# A Nanobody for the DUF7661 Domain: Reading an Interface One Substitution at a Time

## The problem this site poses

The target was a DUF7661 domain-containing protein from Gammaproteobacteria. The chosen site joins a tyrosine-rich loop to the face of a helix, with acidic residues scattered around it and an arginine nearby. Such a surface asks for two things at once: broad side chains that can lie against aromatic rings, and charges placed opposite their partners. Misplaced bulk or charge could cost as much as a good contact gains.

Target sequence: MRLFFNVFGNKMSVERKGEEWLLYQESDTSIRRRVYDIYIPSDIDCDQLAQYLADMYHENATERFSSVEKIKP

Starting nanobody sequence: QVKLQESGGGLVQPGGSLRLSCASSVPIFDFIWMGWYRQAPGKQRELVAGISRSGSTYYADSVKGRFTISRDDAKNTVFLQMNSLTTEDTAVYYCNAHRVIIDPYVAYWGQGTQVTVSS

In silico complex, binder last:
């Protein structure tokens, strides 16, 4: 299962693998990159992921991009 | 070898406060994430609060507004300030940390500290 988010203007994805959430930086022009600067506990449900990413990246918020939104791939 | 040691648990009356500490044998800046879990008798372990290397925080809904996680990198310690305690907060509290080495995450756990809220 893989979910996509607009994280304050950055396209990212979260993938469930066993008991872990894997975080990636998406790119329109190159291969996605695994991101290790935050950890997503397995206890975070799918419907809480947008809010969790908003909490963890809150300093990236801008006037143009003020929230984290779940998006289509 | 990485060692996490919890302290600060004990017996407290409802409405009271406790401050838990988790001391690390290595610099806590080495961990990408540290957190507190708790487990009450007969229940599954649950995430209570977490803090990232940069200081961003997460709280379970059941503790928001009452608990505060913080870190002191100079002391290699993460804290959980617990206010307005109720009997529902009675549990063993565990410190947890995750470290990125070249290719897998490595998780570390403390042995736990008992918190009992009872009149």
């Amino acid at each position: 299962m893989r979910l996509f988010f607009n994280v304050f203007g950055n396209k990212m994805s979260v993938e469930r693998k066993g008991e872990e959430w894997l975080l990636y930086q998406e790119s329109d022009t190159s291969i996605r990159r695994r991101v290790y600067d935050i950890y997503i506990p397995s206890d975070i449900d799918c419907d809480q992921l947008a809010q969790y990413l908003a909490d963890m990246y809150h300093e990236n918020a801008t006037e143009r991009f003020s929230s984290v939104e779940k998006i289509k791939p | 070898q990485v060692k996490l040691q919890e302290s600060g648990g004990g017996l407290v009356q409802p409405g009271g406060s406790l401050r838990l500490s988790c001391a690390s044998s290595v610099p806590i800046f080495d961990f990408i994430w540290m957190g507190w879990y708790r487990q009450a008798p007969g229940k599954q372990r649950e995430l209570v609060a977490g803090i990232s290397r940069s200081g961003s925080t997460y709280y379970a809904d059941s503790v928001k507004g009452r608990f505060t996680i913080s870190r002191d990198d100079a002391k290699n310690t993460v804290f959980l300030q617990m206010n307005s305690l109720t009997t529902e907060d009675t549990a063993v509290y565990y410190c947890n940390a995750h470290r990125v080495i070249i290719d897998p995450y490595v998780a570390y756990w403390g042995q736990g500290t008992q918190v009992t809220v009872s009149s």

Residues are numbered sequentially along each chain as shown. No laboratory measurement supports what follows: the structures and the binding outcomes alike were computed.

In the starting model, binder Trp33 in CDR1 lay against target Tyr39 and Pro41. In CDR2, binder Ser56 contacted target Met56, and binder Tyr58 lay against target Ile44 and Tyr52. In CDR3, binder His98 and Tyr105 met target Tyr39, while binder Val100 met target Tyr36. Each variant below was compared with the parent, meaning the best design up to that point.

## I32Y, T57S, H98T and Y105W

These substitutions spanned CDR1, CDR2 and CDR3. In the parent, binder Ile32 brushed target Tyr36, Ile38 and Tyr39, and Thr57 grazed target Asp55 and Met56. Binder His98 packed on target Tyr39 and hydrogen bonded to it; Tyr105 packed on the same residue.

Together, the substitutions were predicted to make binding weaker, so the parent stayed. Tyr32 found no steady partner, but Thr98 still packed on target Tyr39, and Trp105 covered both Tyr36 and Tyr39. The contacts do not clearly explain the loss.

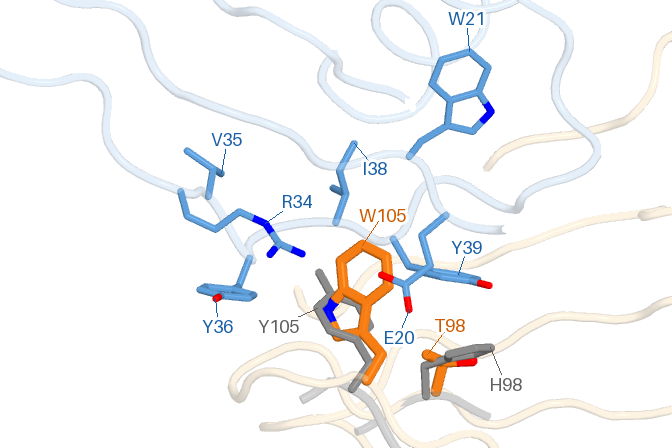
Close-up of Y105W and H98T, with the old side chains in gray, the new ones in orange and target residues, including Tyr36, Tyr39 and Arg34, in blue. Dashes in these pictures mark polar contacts in a single prediction; some don't hold up in repeat predictions, and the text doesn't count them.

## Y58W

Binder Tyr58, in CDR2, packed on target Ile44 and Tyr52. This variant changed nothing else.

There was reason to expect, from the modelling, that Y58W made binding to the target stronger, and it was carried forward. Trp58 kept both contacts and added target Asp55. Its larger aromatic surface probably helped. Binder Asp103 also formed a salt bridge with target Arg34, though it sat close to the like charge of target Glu20.

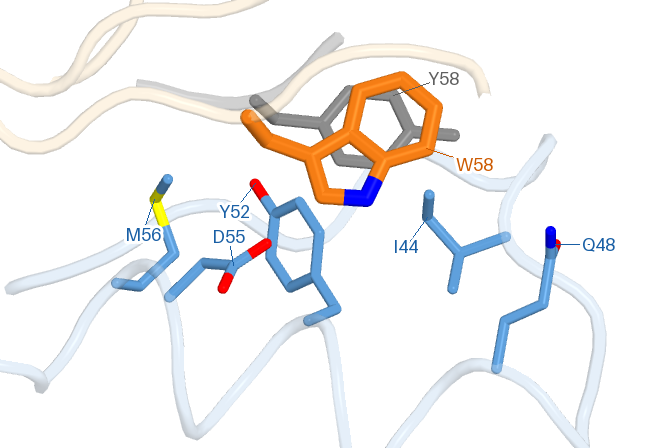
Close-up of Y58W beside target Ile44, Tyr52 and Asp55.

## W33Q, I102L, D103E and Y105Q

Binder Trp33 packed on target Tyr39 and Pro41 and hydrogen bonded to Tyr52. In CDR3, Ile102 grazed target Tyr36, Asp103 paired with Arg34, and Tyr105 packed on Tyr36 and Tyr39 while hydrogen bonding to the backbone of Ile38.

With these substitutions, the binder was expected to bind much less tightly than the parent, which was kept. The model offered no trustworthy placement, so new contacts cannot be read. One plausible cause is that polar glutamine replaced broad, largely apolar side chains at positions 33 and 105.

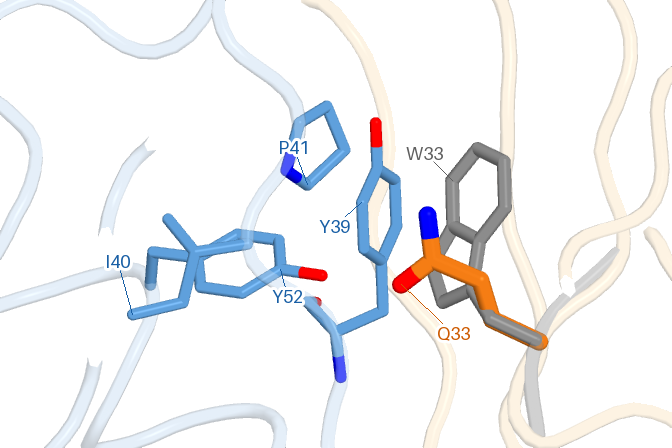
Close-up of W33Q, the variant laid onto the earlier design's pose, near target Tyr39, Pro41 and Tyr52.

## S54H, T57A, H98V and A107K

Binder Ser54 and Ala107 had no steady target contact. Thr57 grazed target Asp55 and Met56, and His98 both packed on and hydrogen bonded to target Tyr39.

The set was predicted to make binding stronger, and all of it entered the parent. Lys107 formed a salt bridge with target Glu20 and a hydrogen bond to Tyr39; opposite charges offer a likely reason for the gain. Val98 kept its packing on Tyr39 without the hydrogen bond, His54 lightly touched target Asp37, and Ala57 behaved much as Thr57 had. No single substitution can claim the credit.

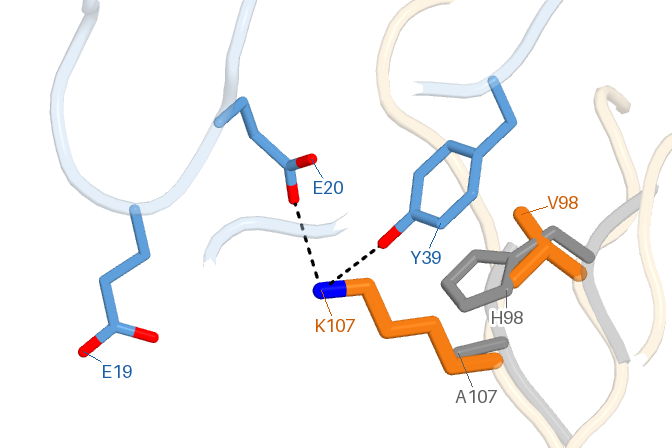
Close-up of H98V and A107K near target Glu19, Glu20 and Tyr39.

## A57K, W58F, V98W and D103L

Binder Ala57 grazed target Asp55 and Met56, while Trp58 packed on Ile44, Tyr52 and Asp55. Val98 packed on target Tyr39. Asp103 held Arg34 in a salt bridge and both packed on and hydrogen bonded to Tyr36.

There was reason to expect that this combination made binding to the target far weaker, by prediction, and the parent was retained. No reliable pose emerged. Leucine at 103 cannot supply the negative charge that faced target Arg34, which may have contributed, but the other changes were not separated from it.

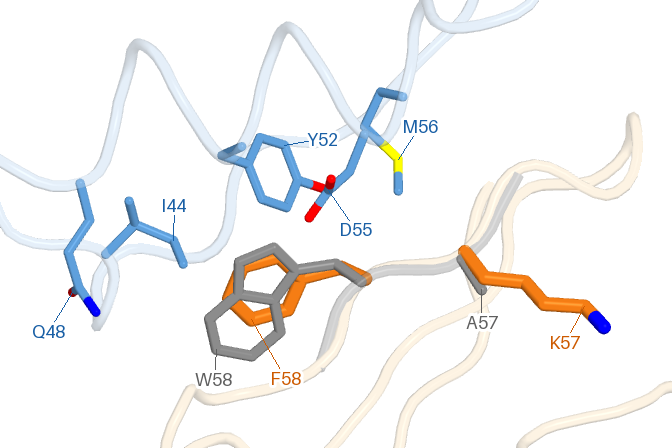
Close-up of W58F and A57K near target Ile44, Tyr52, Asp55 and Met56.

## W33Y, D103E and K107A

Binder Trp33 packed on target Tyr39 and Pro41 and hydrogen bonded to Tyr52. Asp103 engaged target Arg34 and Tyr36, and Lys107 engaged Glu20 and Tyr39.

With these substitutions, the binder was expected to bind far less tightly, and the parent was unchanged. Tyr33 still packed on target Tyr39 and Pro41, but the whole pose moved, and neither Glu103 nor Ala107 held a steady contact. The lost charge pairing is a reasonable suspect. Glu103 kept its charge yet no longer met Arg34, which suggests that side-chain length matters as well.

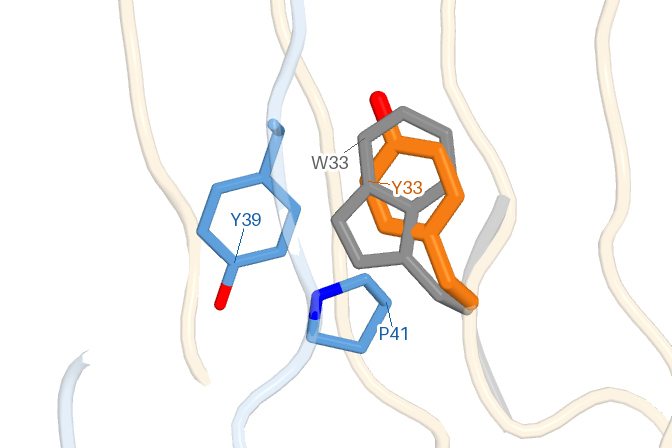
Close-up of W33Y, the old binder laid onto the new pose, near target Tyr39 and Pro41.

## I32L

Binder Ile32, in CDR1, packed on target Tyr39. Here it was replaced alone by its isomer, leucine.

I32L was predicted to make binding no different, so the parent kept Ile32. Leu32 packed on target Ile38 as well as Tyr39. The two side chains are similar in size and equally apolar, which fits the result.

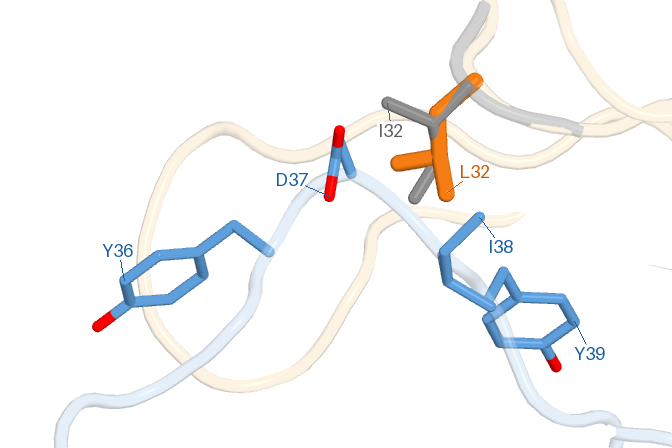
Close-up of I32L near target Tyr36, Asp37, Ile38 and Tyr39.

## I32Y

The same residue, binder Ile32 on target Tyr39, was next exchanged for an aromatic one, again alone.

There was reason to expect, computationally, that I32Y made binding to the target neither stronger nor weaker. The parent again stood. Tyr32 moved its packing to target Tyr36 and Asp37, while binder Tyr105 gave up its hydrogen bond to Arg34 for one to the backbone of Tyr36. These exchanges may roughly have balanced.

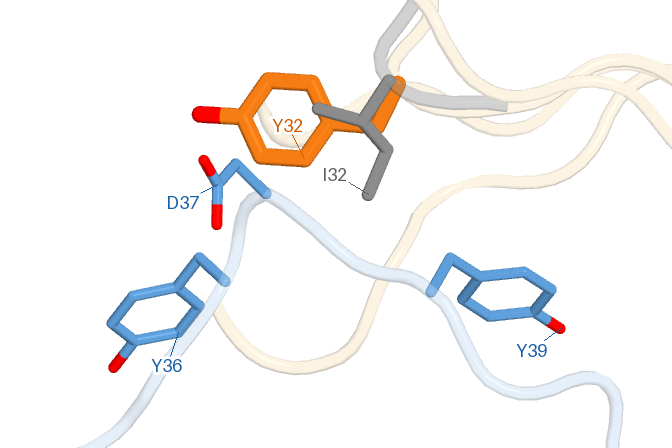
Close-up of I32Y near target Tyr36, Asp37 and Tyr39.

## S52Y

Binder Ser52, in CDR2, only skimmed target Met56. This single substitution put a large aromatic side chain there.

With S52Y, the binder was expected to bind far less tightly, and the parent kept Ser52. The new residue did make contacts: it packed on target Tyr52 and Met56 and hydrogen bonded to Tyr52 and to the backbone of Tyr39. Yet binder Ser56 lost its contacts with Met56, and binder Trp33 lost its hydrogen bond to Tyr52. The added bulk probably crowded its neighbors, a reminder that new contacts can displace better ones.

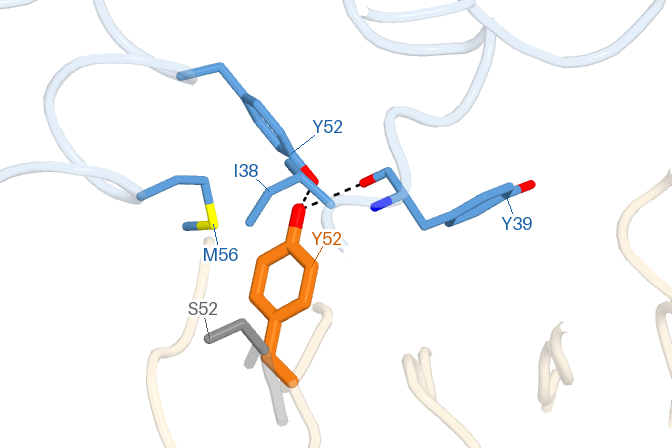
Close-up of S52Y near target Ile38, Tyr39, Tyr52 and Met56.

## Y105L

Binder Tyr105, in CDR3, packed on target Tyr39 and hydrogen bonded to Arg34. Leucine replaced it alone.

Y105L was predicted to make binding no different, and Tyr105 remained in the parent. Leu105 packed on both target Tyr36 and Tyr39, so apolar contact may have made up for the missing hydroxyl. Binder Ser56 gained a hydrogen bond to target His58, while Lys107 lost its salt bridge with Glu20.

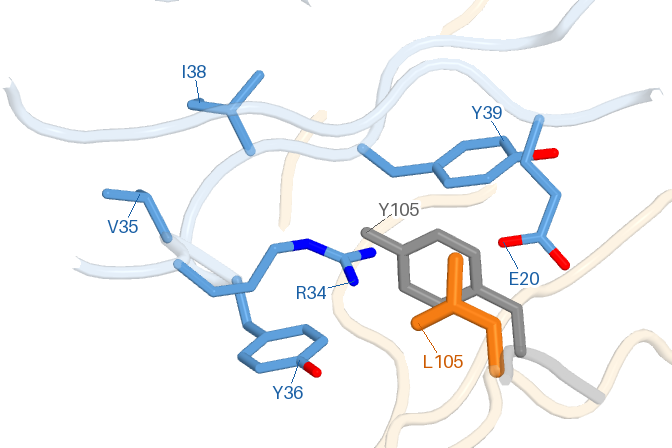
Close-up of Y105L near target Arg34, Tyr36 and Tyr39.

## I32V, S52A and I102S

Binder Ile32 packed on target Tyr39, Ser52 skimmed Met56, and Ile102 had no steady partner. All three were replaced by smaller side chains.

There was reason to expect, from the predictions, that this combination made binding to the target stronger, and all three substitutions joined the parent. Val32 and Ala52 made only light contacts, and Ser102 none that lasted. The gains lay elsewhere: binder His54 hydrogen bonded to the backbone of target Met56, Ser56 to His58, and Tyr105 to the backbone of Tyr36 in place of Arg34. Reduced bulk may have eased these arrangements, but the contributions were not separated.

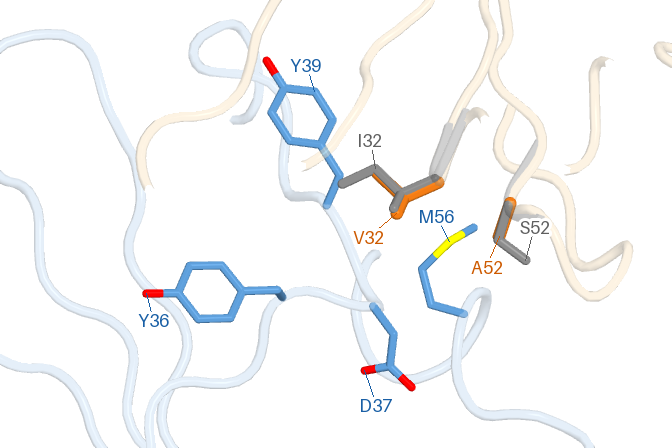
Close-up of I32V and S52A near target Tyr36, Asp37, Tyr39 and Met56.

## V32F, S56Y, W58Y and Y105F

Binder Val32 grazed target Tyr36, Asp37 and Tyr39. Ser56 packed on Met56, and hydrogen bonded to its backbone and to His58. Trp58 covered target Ile44, Tyr52 and Asp55; Tyr105 packed on Tyr36 and Tyr39 and hydrogen bonded to the backbone of Tyr36.

With these substitutions, the binder was expected to bind far less tightly, and the parent was kept. Phe32 packed on target Tyr36, and Phe105 kept its packing but not its hydrogen bond. Tyr56 turned to target His58 and Glu59, leaving Met56, while Tyr58 lost Asp55. Smaller aromatic coverage at position 58 is one likely cost among several.

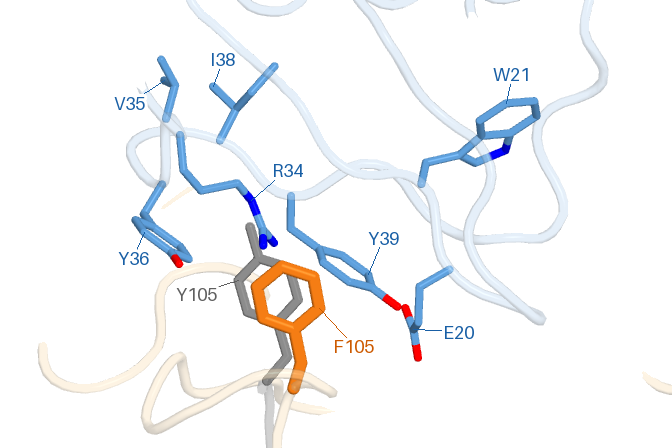
Close-up of Y105F near target Arg34, Tyr36, Ile38 and Tyr39.

## F29S, W33Y, S56G and K107D

Binder Phe29 had no steady target contact. Trp33 packed on target Tyr39 and Pro41 and hydrogen bonded to Tyr52, Ser56 engaged Met56 and His58, and Lys107 paired with Glu20 while packing on Tyr39.

The combination was predicted to make binding weaker, leaving the parent in place. Tyr33 packed on target Tyr39, Pro41 and Met56, but Gly56 made only light contacts and Asp107 merely grazed Tyr39. Reversing the charge at 107 put an acid where lysine had faced target Glu20, a probable penalty.

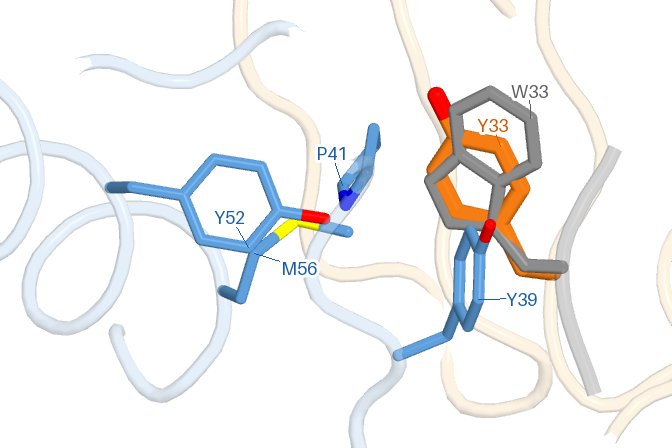
Close-up of W33Y near target Tyr39, Pro41, Tyr52 and Met56.

## V32R, S56Y and A57I

Binder Val32 made light contacts with target Tyr36, Asp37 and Tyr39, and Ala57 with Asp55 and Met56. Ser56 packed on Met56 and hydrogen bonded to its backbone and to His58.

There was reason to expect that these substitutions made binding to the target far weaker, again by prediction, so none was adopted. Tyr56 packed on target Tyr52, Asp55 and Met56 but lost the hydrogen bonds of Ser56. Arg32 made only light contacts, Ile57 none that lasted, and framework Tyr37 of the binder let go of target Asp43. Extra bulk in CDR2 may have disturbed the fit.

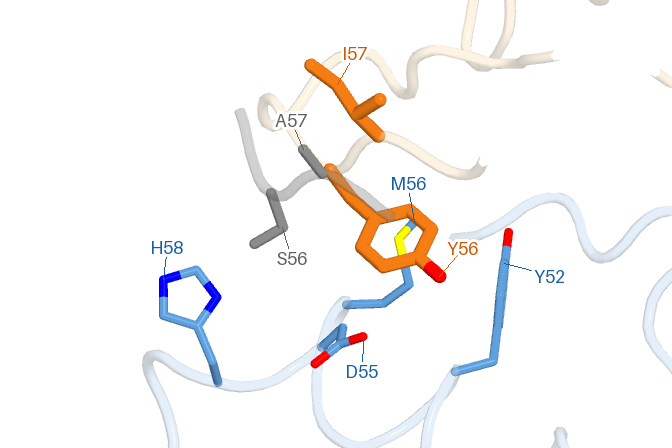
Close-up of S56Y and A57I near target Tyr52, Asp55, Met56 and His58.

## S56F, W58Y and V98F

Binder Ser56 engaged target Met56 and His58, Trp58 lay across Ile44, Tyr52 and Asp55, and Val98 packed on Tyr39.

With these substitutions, the binder was expected to bind far less tightly, and the parent carried on unchanged. No dependable pose was found. Phenylalanine cannot replace the side-chain hydrogen bonds of Ser56, which may be part of the cause.

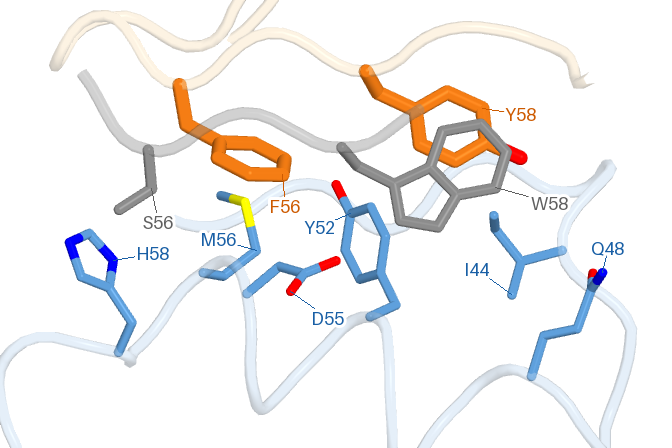
Close-up of W58Y and S56F near target Ile44, Tyr52, Asp55, Met56 and His58.

## S56T, A57S, V98S and D103N

Binder Ser56 engaged target Met56 and His58, Ala57 grazed Asp55 and Met56, and Val98 packed on Tyr39. Asp103 formed a salt bridge with target Arg34 and a hydrogen bond to Tyr36.

This set was predicted to make binding far weaker, and the parent remained. The model could not settle on a pose. Asparagine is close to aspartate in size but uncharged, so the loss of attraction to target Arg34 is a reasonable, unproven explanation.

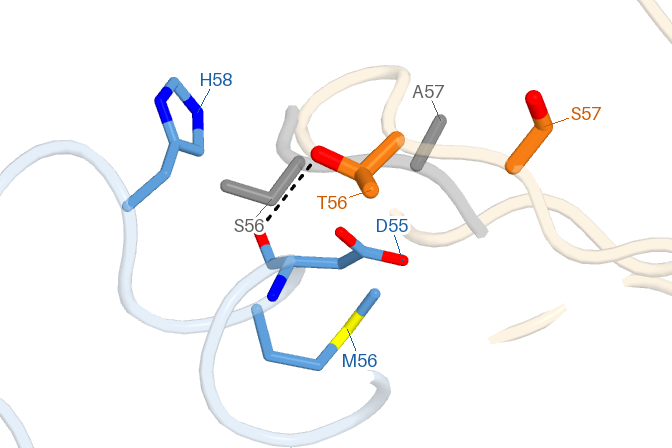
Close-up of S56T and A57S near target Asp55, Met56 and His58.

## V32I, H54R and D103Y

Binder Val32 lightly touched target Tyr36, Asp37 and Tyr39. His54 hydrogen bonded to the backbone of Met56, and Asp103 engaged Arg34 and Tyr36.

There was reason to expect, on the computed evidence, that this combination made binding to the target far weaker; the parent was retained. Once more the placement was too uncertain to read. Tyrosine at 103 removed the negative charge facing target Arg34, a likely contributor.

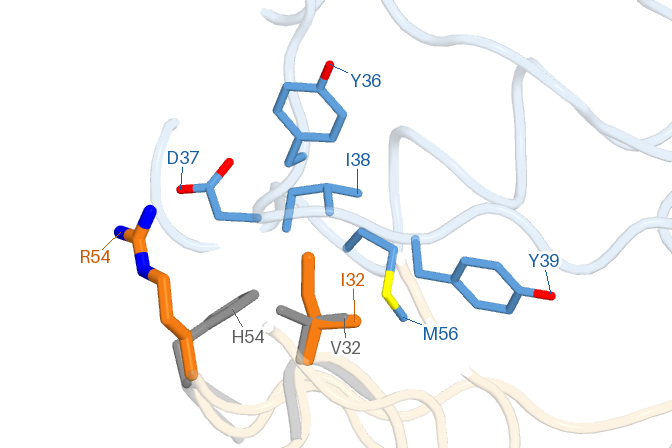
Close-up of V32I and H54R, the variant laid onto the earlier design's pose, near target Tyr36, Asp37, Tyr39 and Met56.

## W33Y

Binder Trp33 packed on target Tyr39 and Pro41 and hydrogen bonded to Tyr52. Tyrosine now replaced it alone.

With W33Y, the binder was expected to bind just as tightly, and the parent kept Trp33. Tyr33 preserved the packing on target Tyr39 and Pro41 but not the hydrogen bond to Tyr52. The retained aromatic contact probably mattered more.

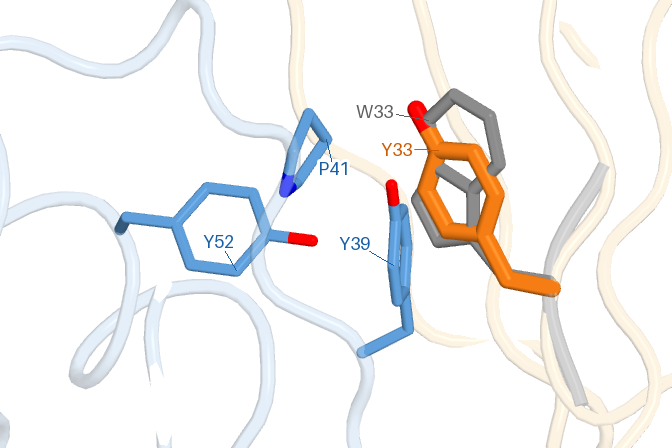
Close-up of W33Y near target Tyr39, Pro41 and Tyr52.

## The final design

The best design was the last parent, which combined Y58W, then S54H, T57A, H98V and A107K, then I32V, S52A and I102S. It was predicted to bind far more tightly than the starting nanobody.

Final nanobody sequence: QVKLQESGGGLVQPGGSLRLSCASSVPIFDFVWMGWYRQAPGKQRELVAGIARHGSAWYADSVKGRFTISRDDAKNTVFLQMNSLTTEDTAVYYCNAVRVISDPYVKYWGQGTQVTVSS

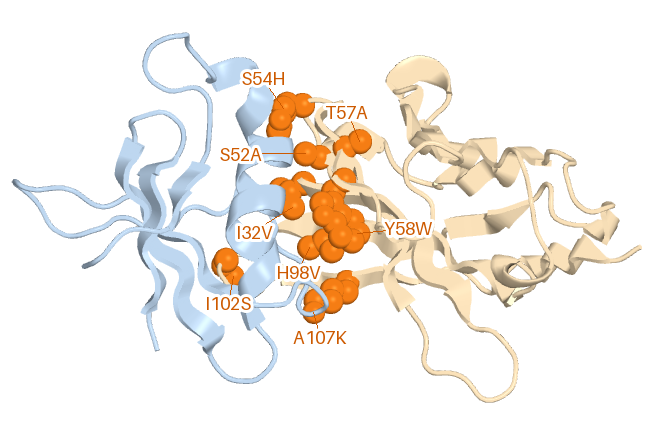
The whole final complex, with the target in pale blue, the binder in pale orange and the side chains that differ from the start shown as orange spheres.

## What this target wants from a binder

The predictions favor broad aromatic side chains at two binder positions. Tryptophan at 58, against target Ile44, Tyr52 and Asp55, has the clearest support, since Y58W was tested alone; the later retreats to phenylalanine or tyrosine fared badly, but only in mixed sets. At 33, tryptophan and tyrosine appear interchangeable against target Tyr39 and Pro41, while glutamine appeared only in a failing combination.

At 105, apolar contact with target Tyr36 and Tyr39 seems to matter more than the hydroxyl, because leucine alone was tolerated. Position 32 is forgiving: leucine and tyrosine each matched isoleucine, and valine arrived in a favorable set.

Small residues suit the crowded part of CDR2. Tyrosine at 52 was harmful on its own, whereas alanine belonged to a favorable set. Serine at 56 is the safest choice, though its replacements were never tested alone. Alanine at 57 and valine at 98 also came with favorable company, so their own value is unproven.

Charge should be matched: aspartate at 103 for target Arg34, and lysine at 107 for target Glu20. Every change at these positions after the pairs had formed accompanied weaker predicted binding, always alongside other edits. The lysine pairing may not be indispensable, since Y105L lost it without a predicted penalty. The predictions advise against bulk at 52, acid at 107, and giving up good existing contacts merely to gain new ones.